# Mutating a minibinder against a glutathione synthetase domain

Our target is a bacterial protein containing a prokaryotic glutathione synthetase ATP-binding domain.

Target sequence: MLQEYLEAAQEGDVRVLMLGGEYLGAYQRRPSPDDIRANIQAGATAHAVTLSDEQHQLLRKIGPQLMADGLHFVGLDLIGNKLLEVNVLNPGGITNINRLNRKKLEKKVLDYVERLVAERHAKHSELELRLSRLAELRQHLDGAH

Starting binder: MTLREFILELFKIGLSFPFMILIFEADKNKDGILTKKEIAEFPKKFKDNGNDEDYKIVKEWLEKQ

Folding the sequences together gives this model.
């Protein structure tokens, strides 16, 4: 247990981005010789990574919980098959993932936001229509008196 | 510039996901096009609904334009 954790920590951690409860991308942070912590500010390096089947299984368990909590875009920090941290406000890493994997993931994030807002507007317009119809019915009833 | 281009540029420099939603929701006429004047008014519009870092990001972007 402790030895397995120490061995995984020597390889650093994996930053995973989740969007809409689904895997978006990931990269690995490896510690510098001077600092065992996987922190880019302390000289850690960023590397491409392929997640294991066990790691993908972990994400599939986490995804529905994120959506139940309304967390549409988050960063997860993994060591091996264990979740260390969830970053919810402004998770970093998209630039590293884009560079290492030759992608433009920010477009996917923006497309998701546009869809989410469009869905909210559709629900709001439906509610406004229902409220307007109720107001018209009430006015007819009051005017008949 | 378009609303999508504006948000994309701010997202690249750290704009939060919740604030992106707020900006998209603020486009009431749905034309998807912003002037510099409209962009300059966003910090005032969202003062009570965003965080301080998002406001700093918008202000810094405006100063570079």
């Amino acid at each position: 247990m402790l030895q397995e954790y120490l061995e995984a920590a020597q390889e650093g951690d994996v930053r995973v981005l989740m969007l809409g409860g689904e895997y978006l991308g990931a990269y690995q942070r490896r510690p510098s010789p001077d600092d065992i912590r996987a922190n880019i500010q302390a000289g850690a390096t960023a590397h491409a990574v392929t997640l294991s089947d066990e790691q993908h299984q972990l994400l599939r368990k986490i995804g529905p919980q994120l959506m139940a909590d309304g967390l549409h875009f988050v960063g997860l920090d993994l060591i091996g098959n264990k979740l260390l941290e969830v970053n919810v406000l402004n998770p970093g890493g998209i630039t590293n993932i884009n560079r290492l994997n030759r992608k433009k993931l920010e477009k996917k994030v923006l497309d998701y936001v546009e869809r989410l807002v469009a869905e909210r507007h559709a629900k709001h317009s439906e509610l406004e229509l229902r409220l307007s119809r109720l107001a018209e019915l009430r006015q007819h009833l009051d005017g008949a008196h | 510039m378009t609303l999508r281009e504006f948000i994309l540029e701010l997202f690249k420099i750290g704009l939060s996901f919740p604030f992106m939603i707020l900006i998209f929701e603020a486009d009431k006429n749905k034309d998807g096009i912003l002037t510099k004047k409209e962009i300059a008014e966003f910090p005032k519009k969202f003062k009570d609904n965003g965080n301080d870092e998002d406001y700093k990001i918008v202000k810094e972007w405006l100063e570079k334009q």

Every structure here is a prediction, and every effect on binding is computed from those structures rather than measured.

## Round 1: Phe11Met, Gly14Asn, Ile21Gln

We begin with Phe11Met, Gly14Asn and Ile21Gln, and predicted binding is weaker. In the binder's first helix, Phe11 rests against the target's Phe73, Ile94, Glu106 and Val109; methionine keeps only Glu106 and adds Pro91. Asn14 lacks glycine's backbone hydrogen bond to target Asn90, and Gln21 leaves target Leu116. The whole binder shifts, so we cannot blame one mutation.

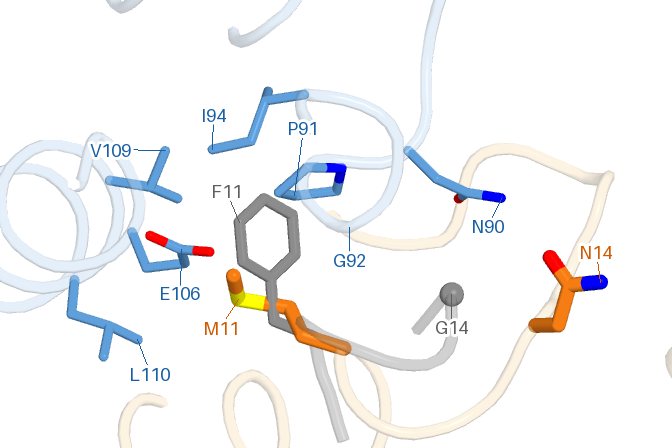
Phe11Met and Gly14Asn near Asn90, Ile94 and Glu106, with old side chains gray, new ones orange and target residues blue. The close-ups each come from a single predicted structure, whose polar contacts are dashed; the discussion ignores those that don't recur across predictions.

## Round 2: Met20Leu

Met20Leu, in the second helix, is predicted to be harmful. Both side chains touch target Val113, so the contacts don't explain why. Perhaps flexible methionine fits better than branched leucine.

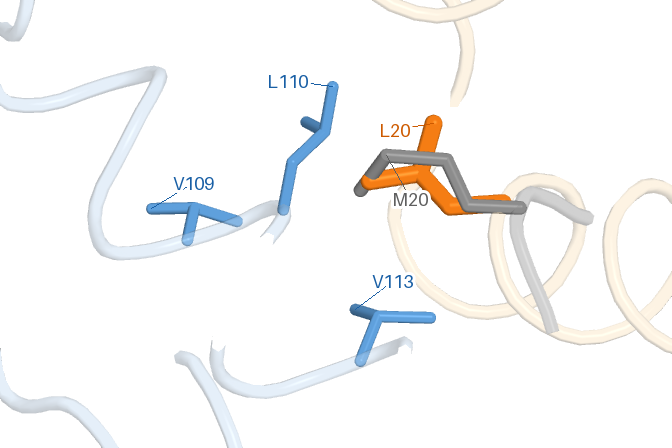
Met20Leu beside target Val109, Leu110 and Val113.

## Round 3: Lys44Glu

Lys44Glu is predicted to be harmless, with no real gain. Neither version of this third-helix residue steadily touches the target. We keep the starting sequence.

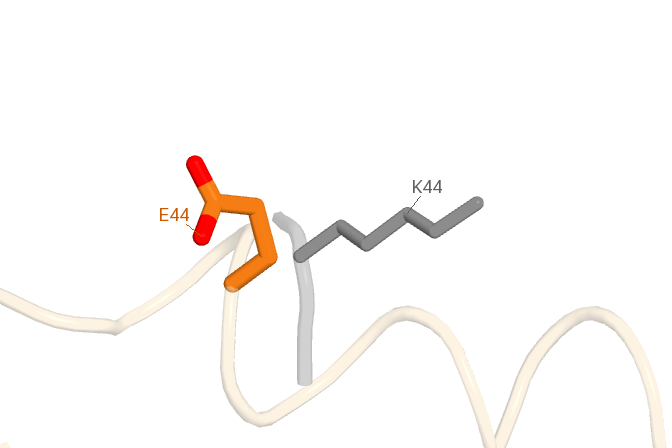
Lys44Glu, with no target residue close enough to draw.

## Round 4: Leu8Glu, Phe24Tyr

With Leu8Glu and Phe24Tyr, predicted binding is stronger, and this becomes the working design. Tyr24 keeps the ring against target Val113 and Val117, and adds a hydrogen bond to Glu114. Glu8 still meets target Leu110 and Glu106, despite sharing the latter's charge, while binder Lys12 gains a salt bridge to Glu106. The hydroxyl is an appealing explanation, but the mutations come together.

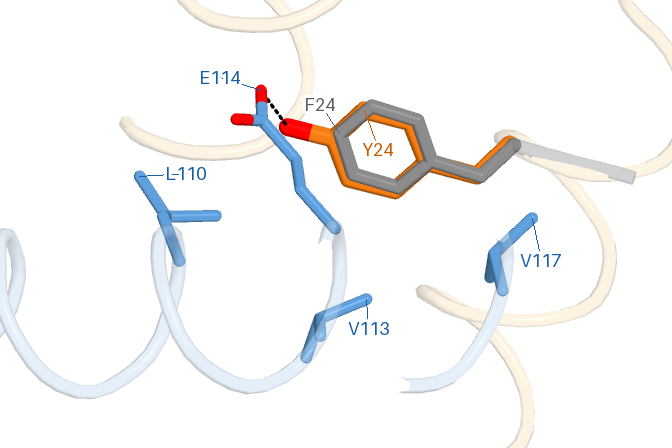
Phe24Tyr among target Leu110, Val113, Glu114 and Val117.

## Round 5: Arg4Ile, Met20Ile, Tyr24Leu

Arg4Ile, Met20Ile and Tyr24Leu are predicted to be very harmful. In the first helix, Arg4 forms salt bridges with target Asp111 and Glu114 and a hydrogen bond to the Lys107 backbone; isoleucine's side chain can do neither. Ile20 and Leu24 both touch target Val113, but tyrosine's hydrogen bond is gone. Stripping these polar links plausibly explains the drop.

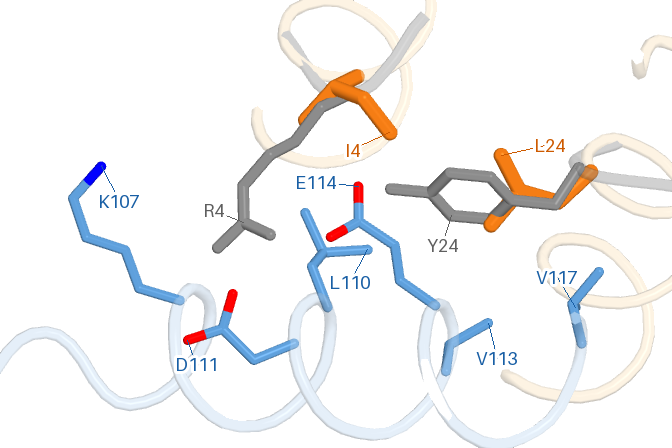
Tyr24Leu and Arg4Ile near target Asp111, Val113 and Glu114.

## Round 6: Gly14Asn, Met20Phe, Glu25Arg

Next come Gly14Asn, Met20Phe and Glu25Arg: predicted binding is much weaker, with no reliable placement of the binder. Glu25 normally pairs with target Arg120, so arginine might be repelled, and Phe20 might crowd the interface. Both ideas remain guesses.

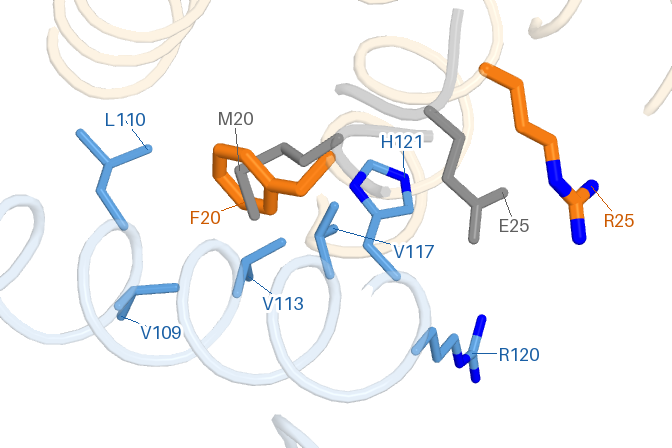
Met20Phe and Glu25Arg near target Val113, Val117 and Arg120.

## Round 7: Arg4Phe, Leu15Trp, Phe17Leu

Arg4Phe, Leu15Trp and Phe17Leu together are predicted to be very harmful, and the model cannot settle on a binding arrangement. Look at what we remove: Arg4's charge, and the second-helix Phe17 ring, which nestles among target His72, Phe73, Val109, Tyr112, Val113 and Leu116. Tryptophan also adds bulk to a loop that only grazed target Asn90. Any of these could contribute.

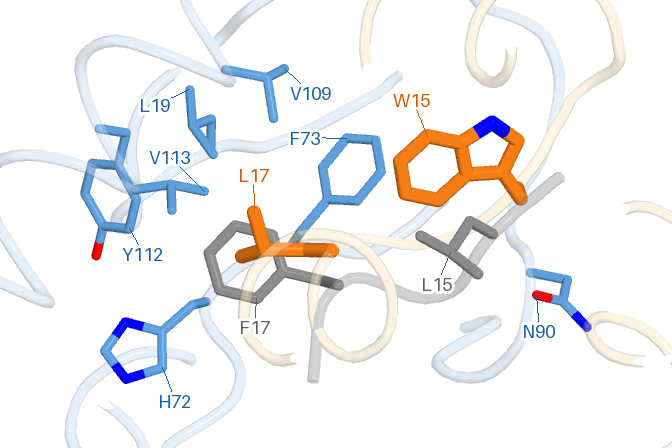
Phe17Leu and Leu15Trp near target Phe73, Asn90 and Tyr112.

## Round 8: Ile7Val, Ile21Val, Leu22Gln

Ile7Val, Ile21Val and Leu22Gln are predicted to be helpful, and all join the working design. Val7 still touches target Leu110, Val21 brushes the target's helix around Leu116 as isoleucine did, and position 22 has no lasting contact either way. These contacts leave the gain unexplained.

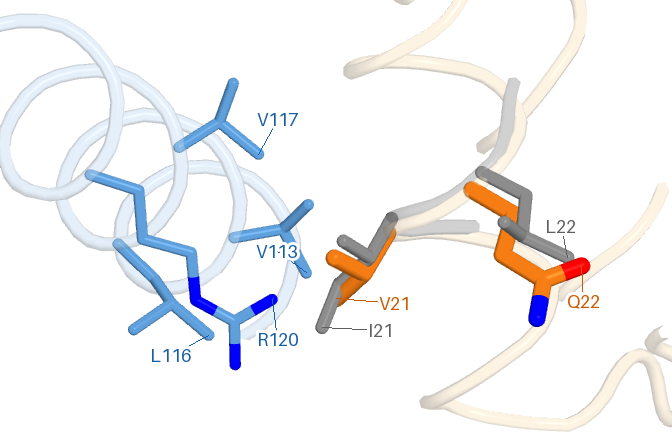
Ile21Val and Leu22Gln near target Leu116, Val117 and Arg120.

## Round 9: Lys12Gln, Ser16Leu

After Lys12Gln and Ser16Leu, predicted binding is far weaker. Neutral glutamine gives up the salt bridge to target Glu106. In the loop, Leu16 sits more firmly against target Leu89 and Asn90, yet binder Gly14 and Asp54 lose their hydrogen bonds to Asn90. The added packing seems a poor exchange for those polar links.

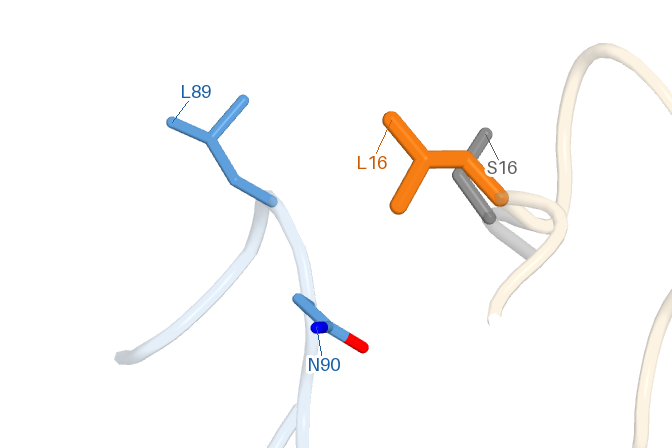
Ser16Leu beside target Leu89 and Asn90.

## Round 10: Arg4Gln, Phe11Gly, Phe17Ser

Arg4Gln, Phe11Gly and Phe17Ser make predicted binding much weaker, leaving the binder's position uncertain. We have removed a charged anchor and both rings that meet target Phe73 and Val109, probably leaving too little to hold that hydrophobic surface. Glycine may also loosen the first helix.

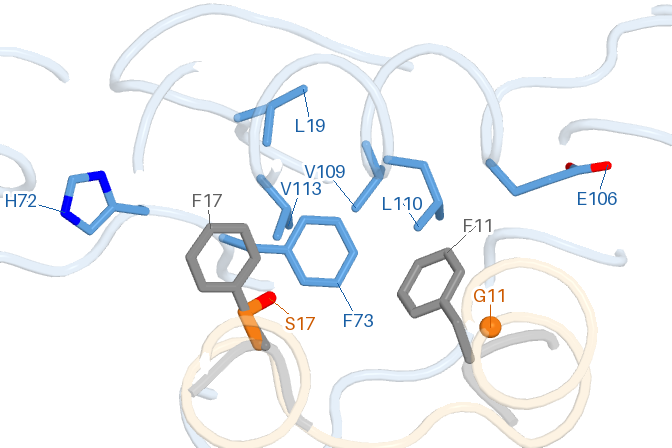
Phe17Ser and Phe11Gly, laid onto the earlier design's pose, near target Phe73, Val109 and Val113.

## Round 11: Lys64Ser

Lys64Ser leaves predicted binding essentially unchanged. At this end of the fourth helix, neither side chain engages the target. The working design keeps lysine.

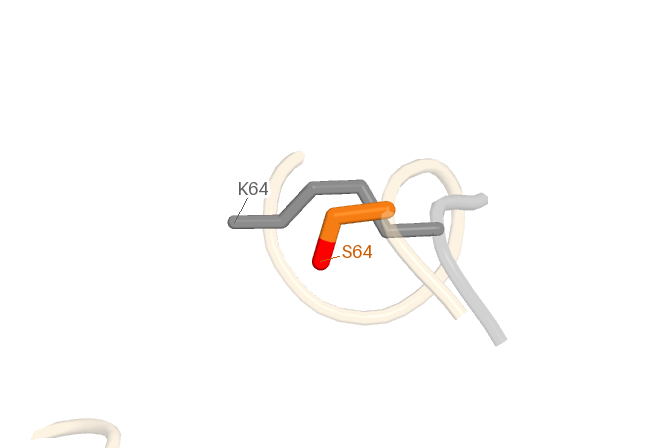
Lys64Ser, with no target residue within drawing range.

## Round 12: Ser16His, Phe17Met, Tyr24Phe

Ser16His, Phe17Met and Tyr24Phe are predicted to be harmful. His16 gains a hydrogen bond to target Asn90, while binder Asp54 loses its own. Met17 keeps target Phe73 and Val113 but gives up the ring's other neighbours, and Phe24 cannot hydrogen-bond to target Glu114. This fits a preference for Phe17 and Tyr24 without isolating either.

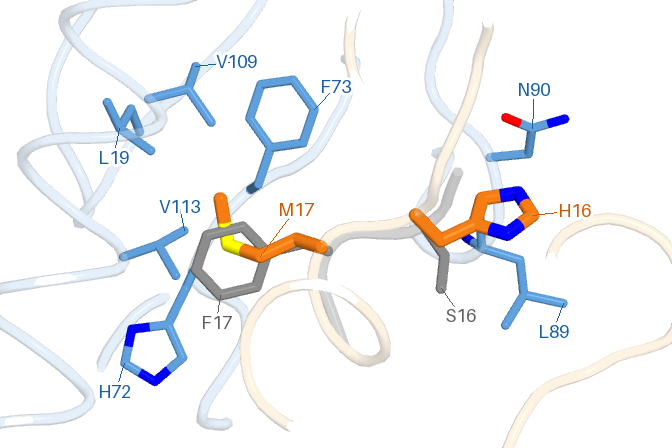
Phe17Met and Ser16His near target Phe73, Asn90 and Val113.

## Round 13: Arg4Asn

With Arg4Asn alone, predicted binding is weaker. Asparagine still touches target Leu110, but loses the salt bridges to Asp111 and Glu114 and the hydrogen bond to Lys107. Nearby packing thins too. Here we can single out Arg4, and its reach and charge are the likely reasons it matters.

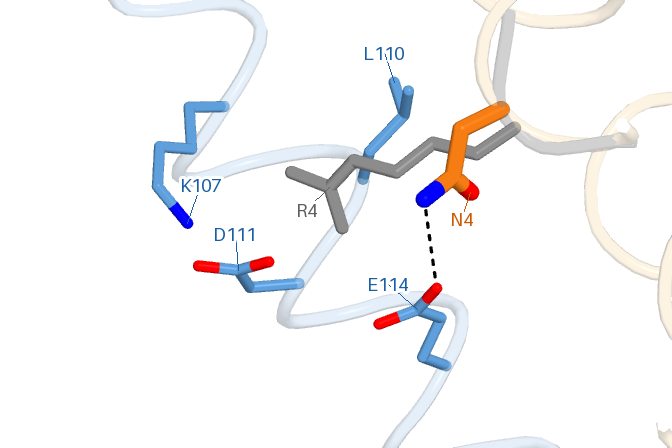
Arg4Asn near target Lys107, Leu110, Asp111 and Glu114.

## Round 14: Phe11Leu, Gly14Lys, Phe17Glu

The combination of Phe11Leu, Gly14Lys and Phe17Glu is predicted to be very harmful, and no trustworthy complex emerges. Leu11 stays hydrophobic, but Glu17 would put a charge on a largely nonpolar patch, and Lys14 might disturb the loop that bonds to target Asn90. This round cannot separate their effects.

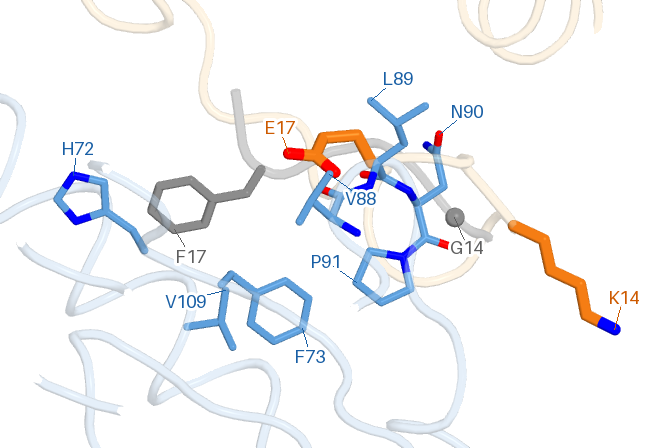
Phe17Glu and Gly14Lys, laid onto the earlier design's pose, near target Phe73, Asn90 and Val109.

## Round 15: Phe19Ala

Phe19Ala is predicted to be helpful, so the working design takes it. Neither side chain at this second-helix position has a steady target contact. The benefit may be indirect, through the binder's own packing.

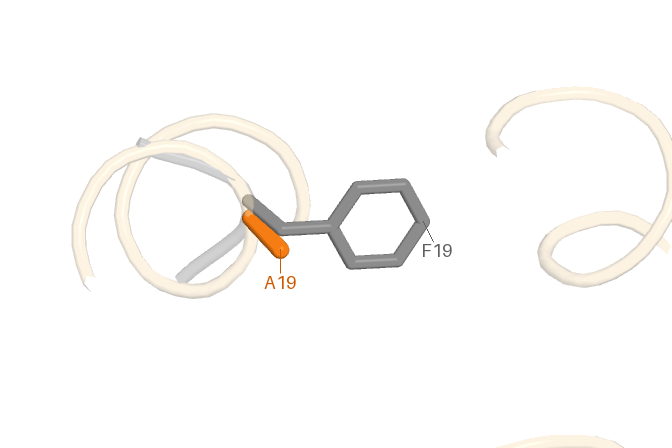
Phe19Ala, with no target residue near enough to show.

## Round 16: Phe11Leu

Phe11Leu by itself gives stronger predicted binding, and we keep it. Leucine retains target Phe73, Glu106 and Val109 while giving up Ile94, and binder Lys12 now reaches target Thr95. Arg4's hydrogen bond to target Lys107 disappears, so the contacts don't fully explain the gain; leucine may simply fit more comfortably. Notice that this points to the other mutations as the trouble in round 14.

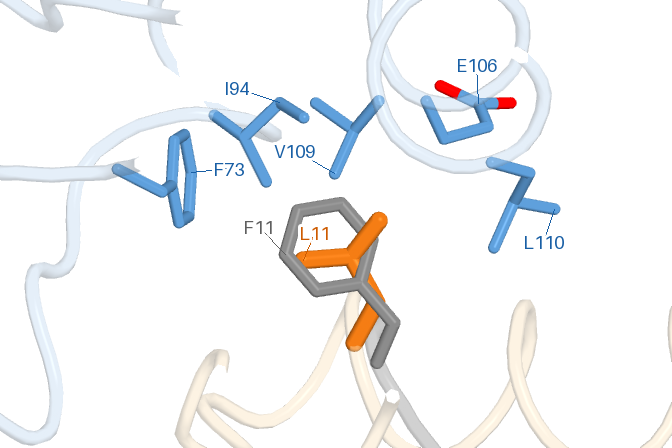
Phe11Leu among target Phe73, Ile94, Glu106 and Val109.

## The resulting design

The best design carries Ile7Val, Leu8Glu, Phe11Leu, Phe19Ala, Ile21Val, Leu22Gln and Phe24Tyr. Its modelled interface is confident, and predicted binding is far stronger than at the start.

Final binder: MTLREFVEELLKIGLSFPAMVQIYEADKNKDGILTKKEIAEFPKKFKDNGNDEDYKIVKEWLEKQ

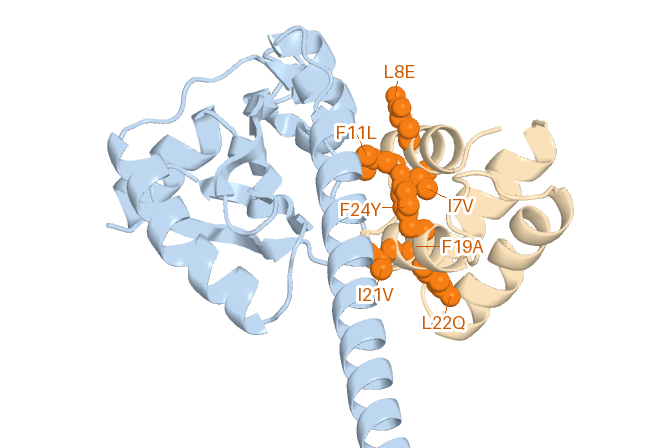
The final complex, with the target pale blue, the binder pale orange and side chains that differ from the start as orange spheres.

## What this target wants

The predictions favor a hydrophobic core against the target's Phe73 and the helix face bearing Val109, Leu110 and Val113. The binder supplies it with Val7, Leu11, Phe17 and Met20. Leucine beats phenylalanine at 11, and methionine beats leucine at 20.

Around that core, they favor matched polar partners: binder Arg4 with target Asp111 and Glu114, Lys12 with Glu106, Tyr24 with Glu114, and Glu25 with Arg120. Binder Gly14, Asn51 and Asp54 hydrogen-bond to target Asn90. Of these polar residues, only Arg4 is tested alone.

They argue against removing Arg4's charge and, on evidence from combined mutations, against replacing Phe17 or Gly14 or enlarging Leu15 or Ser16. Away from the interface, the changes tried at 44 and 64 make little difference, while alanine is favored over phenylalanine at 19.